Fitting a minibinder to a DUF2284 domain

This site mixes exposed hydrophobic side chains with charged groups and open stretches of backbone. A binder must cover the oily surface while giving a partner to any polar group it takes out of water. The target is a DUF2284 domain-containing protein from the Terrabacteria group, and the binder has 64 residues.

Target sequence: MIDQFVQKALDFGFSHAGPMDPRTLEVRTEVRQMCASNLCHAYGRSWSCPPAVGSLAEHRLTIERYSIGLIVQYTAELDDPYDFETMQAADRRQSRLLAGFRRVLWPHFPDLLALGNGPCSICKTCTYPDTPCRFPKLLIESMEAFGLVVSDVCTANGLGYYYGPETITYTGCYLLK

Starting binder: RRRELIERLLGLGQQGAENAAINIVSRGDPEDIEILEELEEALEEDSILHPFLERLLEEYRRRR

Folding the sequences together gives this model.
Amino acid sequence: MIDQFVQKALDFGFSHAGPMDPRTLEVRTEVRQMCASNLCHAYGRSWSCPPAVGSLAEHRLTIERYSIGLIVQYTAELDDPYDFETMQAADRRQSRLLAGFRRVLWPHFPDLLALGNGPCSICKTCTYPDTPCRFPKLLIESMEAFGLVVSDVCTANGLGYYYGPETITYTGCYLLK
Amino acid sequence: RRRELIERLLGLGQQGAENAAINIVSRGDPEDIEILEELEEALEEDSILHPFLERLLEEYRRRR
């Protein structure tokens, strides 16, 4: 069952994909606190980031509602360790693939939840805090904002986090059902 | 030059910065390792990237 969606993800354009057991997702308070250090520059600026998103306790309960998940990754080759343009393009590519692949998944998993590789990028400028989110059904919170250590999630589910010298990999996932 | 590189590394987000750091350590150029040490010093102590870099740099030093 899940294996067909792994193949569909690869056909859609992801470089790697695999089943994810939602029980391997451990929500960690220290990850949320470290998100507050604003490494991604989105804390307090987006409906998809703290403090706008739900509590870690709420996130744990959300994860417990699911028994099937999927990890998806996009990997790009870099010209050198400082090929920032390729790294940024790969980040955007993963975000687009993640958002778009929901269209393939939704007929089969109408209650799916996508967790991304950074702050939600659906709007050019987020409406936070002035008005409610324009697309609350489409909003994508990052795995990190959900309190997850992405490398641990990958390892626990048999996937890499890093796929070799002069590559960059971005990871997202879906909670399917 | 180093300032610009550090700012760009910080701007990649967590997954990007971690992948870039692994690549730099894998290549092992001493000047690039110094850039990672400066990046580590520029991070807040509660940054999730800080323990990642610390472990990565310890592994690099152990292999030398």
């Amino acid at each position: 069952m899940i294996d067909q969606f792994v193949q569909k993800a690869l056909d859609f354009g992801f470089s790697h994909a695999g089943p994810m057991d939602p029980r391997t997702l451990e929500v960690r308070t220290e990850v949320r606190q470290m998100c507050a250090s604003n490494l991604c520059h989105a804390y307090g600026r987006s409906w998809s980031c703290p403090p706008a998103v739900g509590s870690l306790a709420e996130h744990r309960l959300t994860i417990e509602r699911y028994s099937i998940g999927l990890i998806v990754q996009y990997t790009a080759e870099l010209d050198d360790p400082y090929d920032f343009e390729t790294m940024q393009a790969a980040d955007r590519r993963q975000s687009r693939l993640l958002a778009g692949f929901r269209r393939v998944l939704w007929p089969h998993f109408p209650d799916l939840l996508a967790l991304g590789n950074g702050p939600c990028s659906i709007c050019k400028t987020c409406t936070y805090p002035d008005t409610p989110c324009r697309f609350p059904k489409l909003l994508i919170e990052s795995m990190e904002a959900f309190g997850l250590v992405v490398s641990d999630v990958c390892t626990a589910n048999g996937l890499g986090y890093y796929y070799g010298p002069e590559t960059i990999t971005y990871t997202g996932c879906y909670l399917l059902k | 030059r180093r300032r610009e590189l550090i700012e760009r590394l910080l701007g990649l987000g967590q997954q990007g910065a971690e992948n870039a750091a692994i690549n730099i350590v894998s290549r092992g150029d001493p000047e690039d390792i110094e850039i990672l040490e400066e990046l580590e010093e520029a991070l807040e102590e509660d940054s999730i990237l800080h323990p990642f870099l610390e472990r990565l740099l310890e592994e690099y030093r152990r292999r030398r």

Every structure and outcome here is computed, and nothing has been measured. Substituted residues belong to the binder, and the residues they touch belong to the target. The starting design is the first running best.

1. Problem: Leu9 touches Phe84, and Ile24 touches Tyr82. Do histidine in place of Leu9 and phenylalanine in place of Ile24 give the target a stronger partner? Solution: Yes, a stronger predicted partner, which becomes the running best. His9 adds a hydrogen bond to the Tyr82 backbone, and Phe24 also reaches Pro81. Either may help by covering more of this loop.

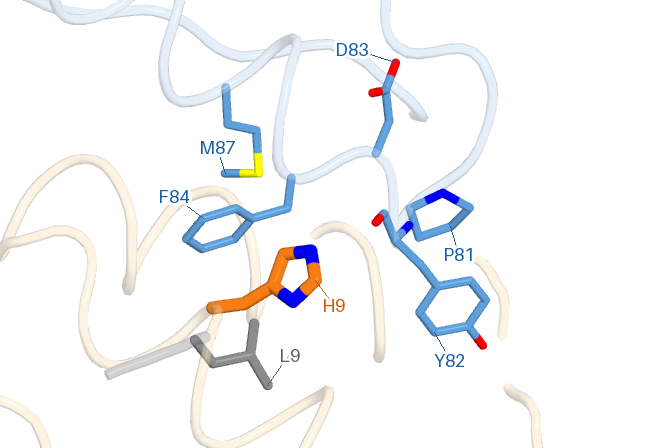
Histidine (orange) in place of Leu9 (gray), with target Tyr82 and Phe84 (blue). Throughout, dashed lines are the polar contacts of just the one model drawn; only those that persist from model to model count as bonds in the text.

2. Problem: Ile22 rests on Tyr162, and Pro51 grazes Met34. Good or bad for binding: methionine in place of Ile22 and lysine in place of Pro51? Solution: Good, by prediction, and both are kept. Flexible Met22 spans Tyr161 and Tyr162. Lys51 makes no lasting contact, though removing proline may steady its helix.

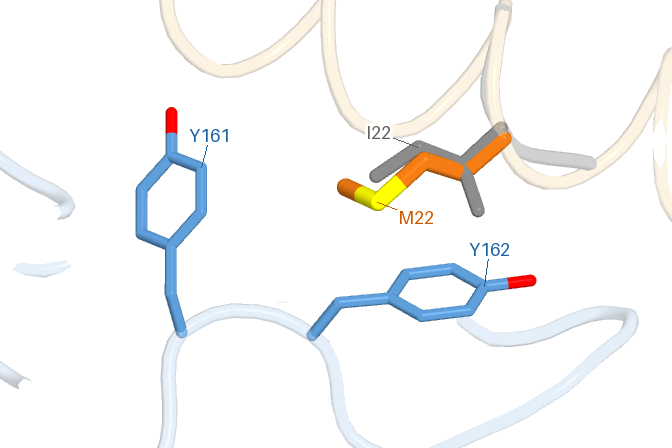
Methionine in place of Ile22, with target Tyr161 and Tyr162.

3. Problem: Gln15 hydrogen-bonds to Glu144 and the Thr171 backbone, Asp32 bonds to Tyr82, and Leu49 touches Leu39. Should we expect tryptophan in place of Gln15, with tyrosine in place of both Asp32 and Leu49, to change binding? Solution: Yes, predicted binding is far worse. Trp15 keeps Glu144 but loses Thr171, perhaps through bulk. Tyr32 packs without bonding, and Tyr49 finds no partner.

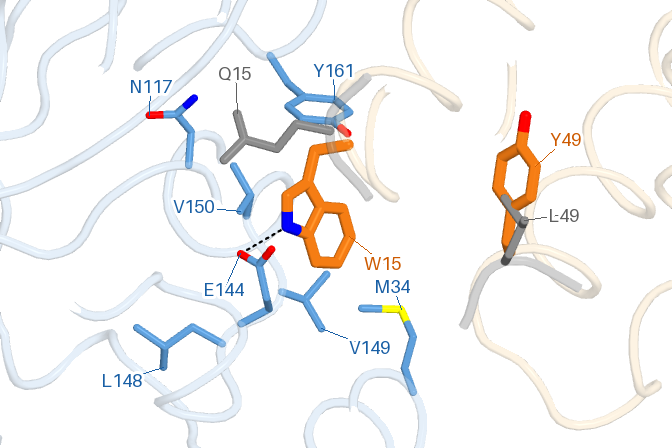
Tryptophan in place of Gln15 and tyrosine in place of Leu49, with target Met34, Glu144 and Tyr161.

4. Problem: Gln15 also packs against Tyr161 and Tyr170, and Phe24 covers Pro81 and Tyr82. Do arginine in place of Gln15 and glutamine in place of Phe24 leave binding intact? Solution: No, they greatly impair modelled binding. Arg15 forms a salt bridge with Glu144 and bonds to Thr171, and Gln24 bonds to the Pro81 backbone. However, Arg15 leaves both tyrosines, so polar bonds alone seem insufficient.

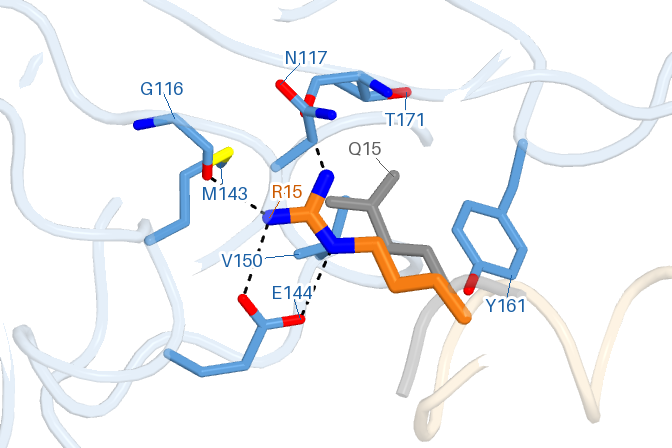
Arginine in place of Gln15, with target Glu144, Tyr161 and Thr171.

5. Problem: Arg8 touches Phe84, Asn23 bonds to Tyr162 and the backbone of Glu166 and Thr167, and Arg27 pairs with Glu166. Do methionine in place of Arg8, alanine in place of Asn23 and histidine in place of Arg27 make a stronger partner? Solution: No, a much weaker predicted one. Met8 still touches Phe84, but Ala23 has no side chain bonds and His27 loses the salt bridge, both plausible costs.

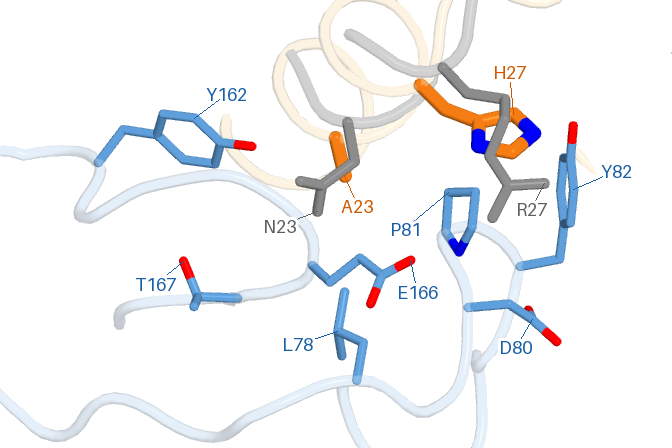
Alanine in place of Asn23 and histidine in place of Arg27, with target Tyr162, Glu166 and Thr167.

6. Problem: His9 bonds to Tyr82, Ser47 has no steady partner, and Ile48 touches Glu30, Val31 and Met34. Good or bad: isoleucine in place of His9, glutamate in place of Ser47 and leucine in place of Ile48? Solution: Good for predicted binding, and all are kept. Ile9 touches only Phe84, and Glu47 brushes Arg32 and Ser37. Leu48 packs against Val31 and Val149 and bonds backbone to backbone with Arg32, possibly anchoring this end.

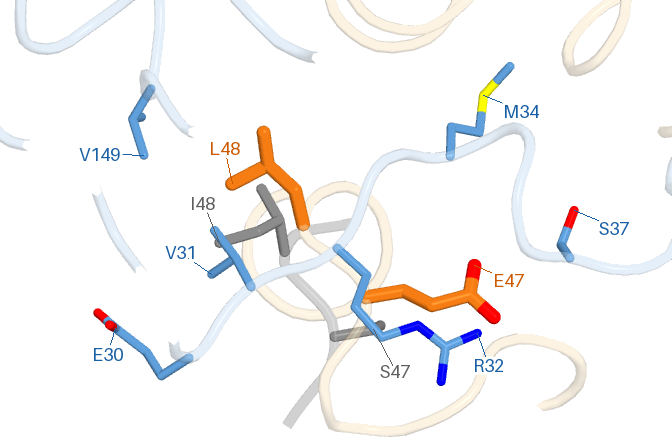
Leucine in place of Ile48 and glutamate in place of Ser47, with target Val31, Arg32 and Val149.

7. Problem: Asn23 holds its hydrogen bonds, and Arg27 now bonds to Tyr82. Should we expect leucine in place of Asn23 and tyrosine in place of Arg27 to change binding? Solution: Yes, the prediction is much worse. Leu23 meets Leu78, Tyr162 and Pro165, and Tyr27 meets Pro81, but this packing apparently cannot repay the lost bonds.

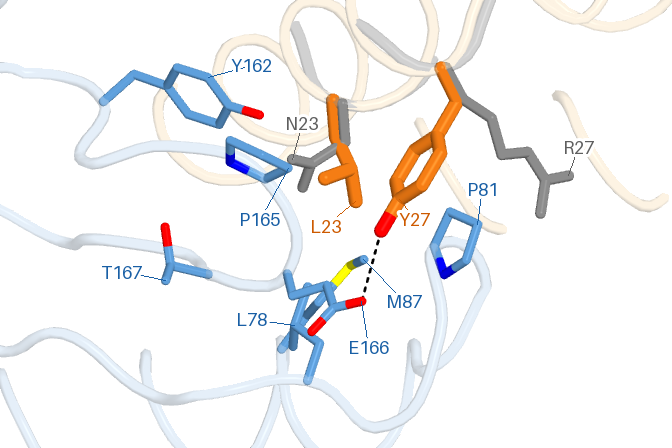
Leucine in place of Asn23 and tyrosine in place of Arg27, with target Pro81, Tyr162 and Pro165.

8. Problem: Gln15 bridges Glu144 and Thr171, while Asp46 holds Arg32 by a salt bridge and a backbone bond. Do leucine in place of Gln15 and serine in place of Asp46 leave binding intact? Solution: No, computed binding falls sharply. Leu15 keeps most of the packing without hydrogen bonds, and Ser46 releases Arg32. Either loss could be responsible.

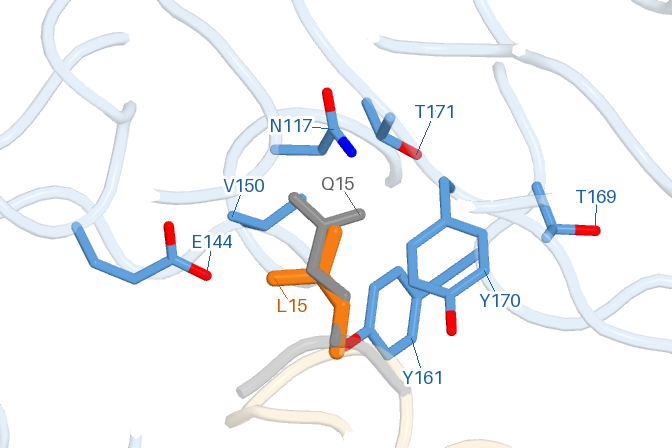
Leucine in place of Gln15, with target Glu144, Tyr170 and Thr171.

9. Problem: Leu5, Ile9 and Phe24 line the patch formed by Pro81, Tyr82 and Phe84. Do methionine in place of Leu5, valine in place of Ile9 and tyrosine in place of Phe24 make a stronger partner? Solution: No, a weaker predicted one. Met5 leaves Phe84, but Val9 gains neighbours and Tyr24 bonds to the Pro81 backbone, so the contacts offer no clear explanation.

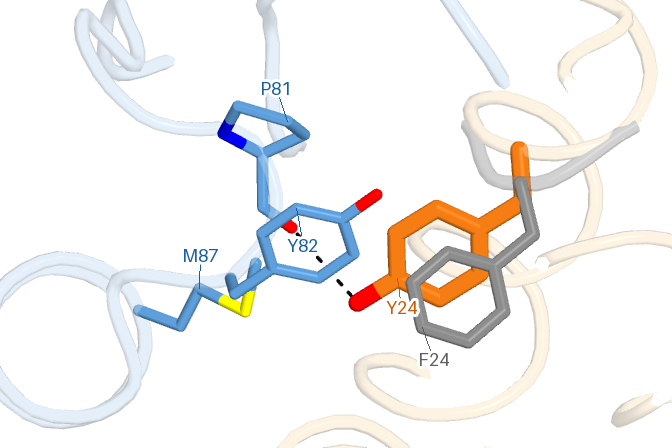
Tyrosine in place of Phe24, with target Pro81 and Tyr82.

10. Problem: Gln15 bonds to Glu144 and Thr171, and Asn23 to Tyr162, Glu166 and Thr167. Good or bad: asparagine in place of Gln15 and tyrosine in place of Asn23? Solution: Very bad, by prediction. Asn15 keeps Thr171 but seems too short for Glu144. Tyr23 packs widely yet makes none of asparagine's bonds.

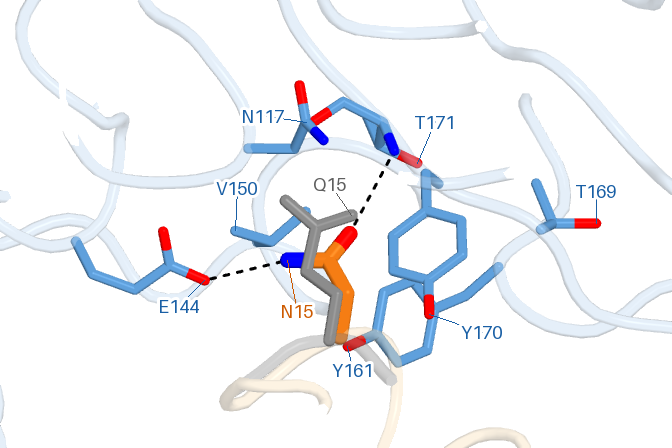
Asparagine in place of Gln15, with target Glu144 and Thr171.

11. Problem: Gln14 bonds to the Met34 backbone, and Asp46 holds Arg32. Should we expect methionine in place of Gln14 and phenylalanine in place of Asp46 to change binding? Solution: Yes, modelled binding is far worse. Both newcomers pack against Met34, but the polar links vanish, as does binder Leu48's bond to Arg32. This region probably needs more than hydrophobic cover.

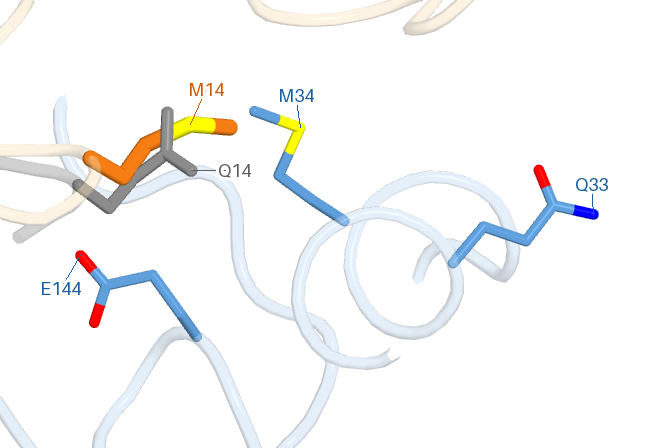
Methionine in place of Gln14, with target Met34 and Glu144.

12. Problem: Leu12 covers Phe84 and Met87, and Asp46 pairs with Arg32. Does proline in place of both Leu12 and Asp46 leave binding intact? Solution: No, predicted binding suffers badly. Pro12 shifts to Tyr170 and Pro46 loses Arg32. Lacking a backbone NH, proline may also distort the first helix.

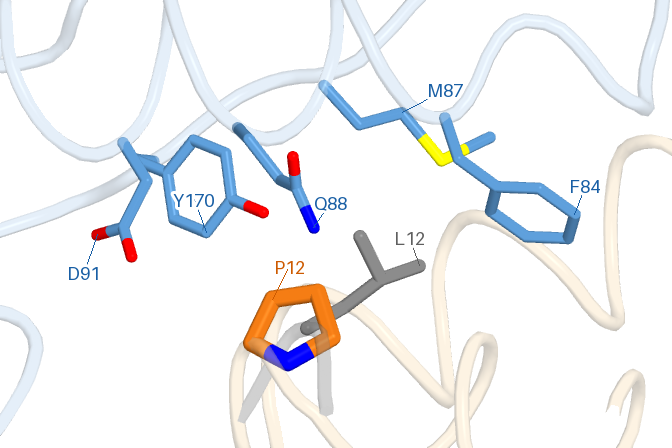
Proline in place of Leu12, with target Phe84, Met87 and Tyr170.

13. Problem: Arg8 touches Phe84, Asn19 bonds to the Thr169 backbone, and Leu49 skims Met34. Do valine in place of Arg8, aspartate in place of Asn19 and glutamine in place of Leu49 make a stronger partner? Solution: No, a far weaker computed one. All three keep their partners, leaving the cause unclear. Burying Asp19's charge may be costly, and nearby binder Asn23 loses its bond to Glu166.

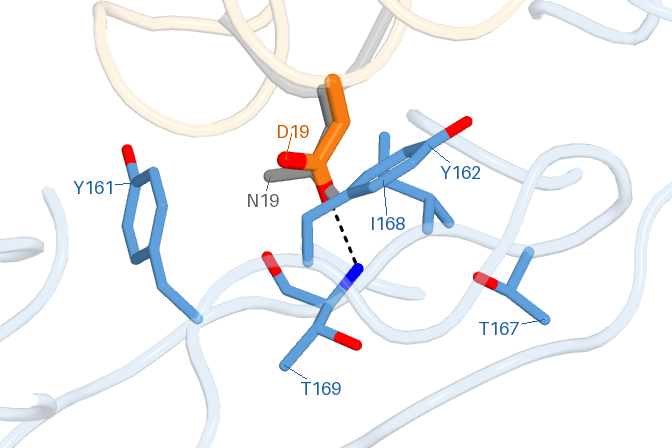
Aspartate in place of Asn19, with target Tyr162, Ile168 and Thr169.

14. Problem: Gln14 and Asn19 bond to the backbone at Met34 and Thr169, respectively. Good or bad: asparagine in place of Gln14 and serine in place of Asn19? Solution: Bad for predicted binding. Both keep their packing but lose their bonds, presumably for lack of reach.

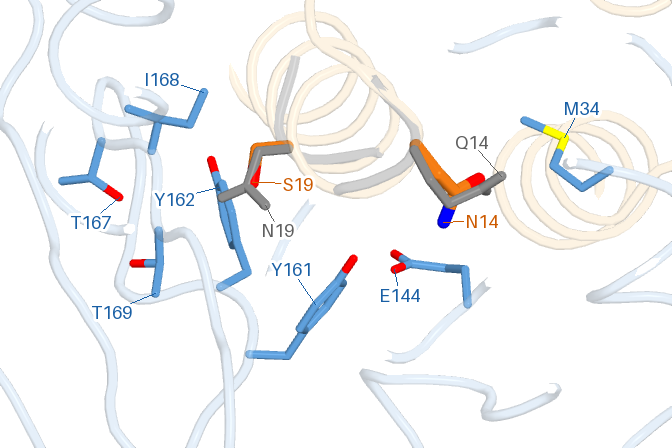
Serine in place of Asn19 and asparagine in place of Gln14, with target Met34 and Thr169.

15. Problem: Leu10 rests on Met34, which Leu49 skims. Should we expect arginine in place of Leu10 and alanine in place of Leu49 to change binding? Solution: Yes, the prediction is much worse. Arg10 moves to Leu39, and Ala49 loses contact. A long, charged side chain may suit this oily spot poorly.

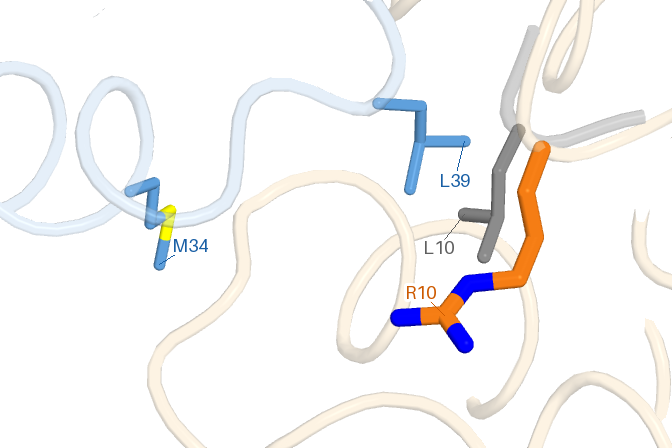
Arginine in place of Leu10, with target Met34 and Leu39.

16. Problem: Arg1 has no steady partner, Leu10 touches Met34, and Phe24 and Asp32 meet Tyr82. Do serine in place of Arg1, alanine in place of Leu10, isoleucine in place of Phe24 and glycine in place of Asp32 leave binding intact? Solution: Yes, and they improve predicted binding, so all are kept. Ser1 stays free, Ile24 retains Tyr82, and Ala10 and Gly32 only graze the target. The contacts do not explain the gain, though the old side chains appear dispensable.

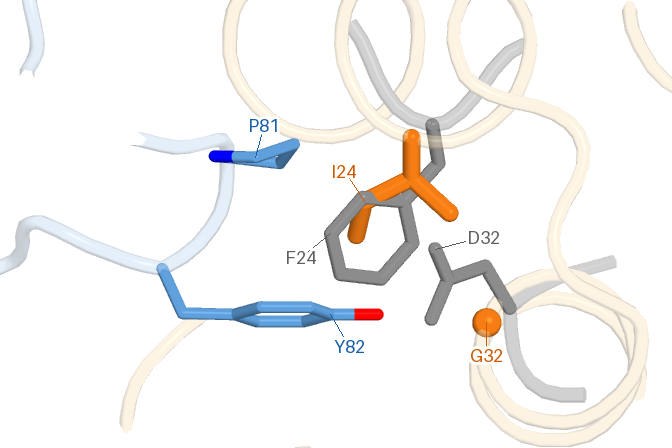
Isoleucine in place of Phe24 and glycine in place of Asp32, with target Pro81 and Tyr82.

17. Problem: Arg8 touches Phe84, Gln15 bridges Glu144 and Thr171, Leu43 brushes Leu39, and Glu44 pairs with Arg32. Do methionine in place of Arg8, lysine in place of Gln15, tryptophan in place of Leu43 and glutamine in place of Glu44 make a stronger partner? Solution: No, a much weaker predicted one. Met8 and Trp43 pack against the same partners. Lys15 trades both bonds for one to the Asn117 backbone, and Gln44 loses the salt bridge, the likelier costs.

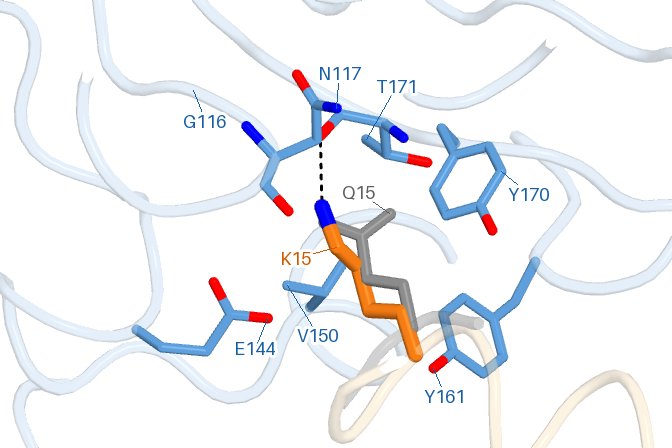
Lysine in place of Gln15, with target Asn117, Glu144 and Thr171.

The overall best comes from step 16 and carries substitutions from steps 2 and 6. Its interface is confidently modelled, and it is predicted to bind far better than the start.

Final binder: SRRELIERIAGLGQQGAENAAMNIVSRGDPEGIEILEELEEALEEDELLHKFLERLLEEYRRRR

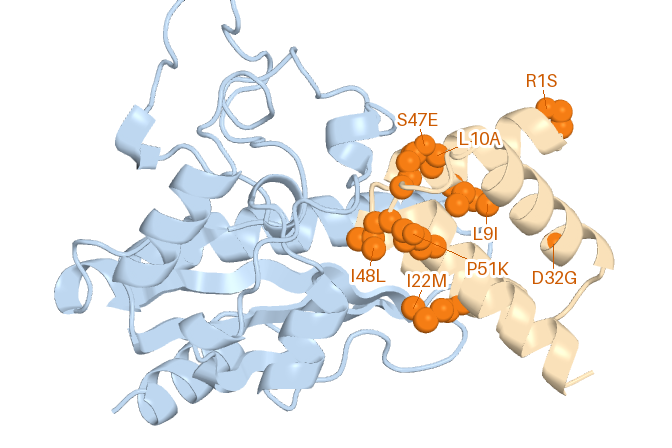
The final complex, with the target pale blue, the binder pale orange and changed side chains as orange spheres.

What does this target want? Since substitutions come in groups, each position's role is an inference. The predictions favor amides of the right length on the binder's second helix. Gln15 alone, of the residues tried there, combines bonds to target Glu144 and Thr171 with packing on the tyrosines. Binder Gln14, Asn19 and Asn23 all bond to target backbone.

Around this core, the predictions favor aliphatic side chains at binder positions 5, 9 and 12 over target Phe84, methionine at 22 over target Tyr161 and Tyr162, and leucine at 48 against target Val31 and Val149. Acidic residues at binder positions 44, 46 and 47 suit target Arg32, while positions 10 and 32 can be small. The predictions argue against resizing or charging the amides, trading polar bonds for hydrophobic bulk, and putting proline at binder position 12 or 46.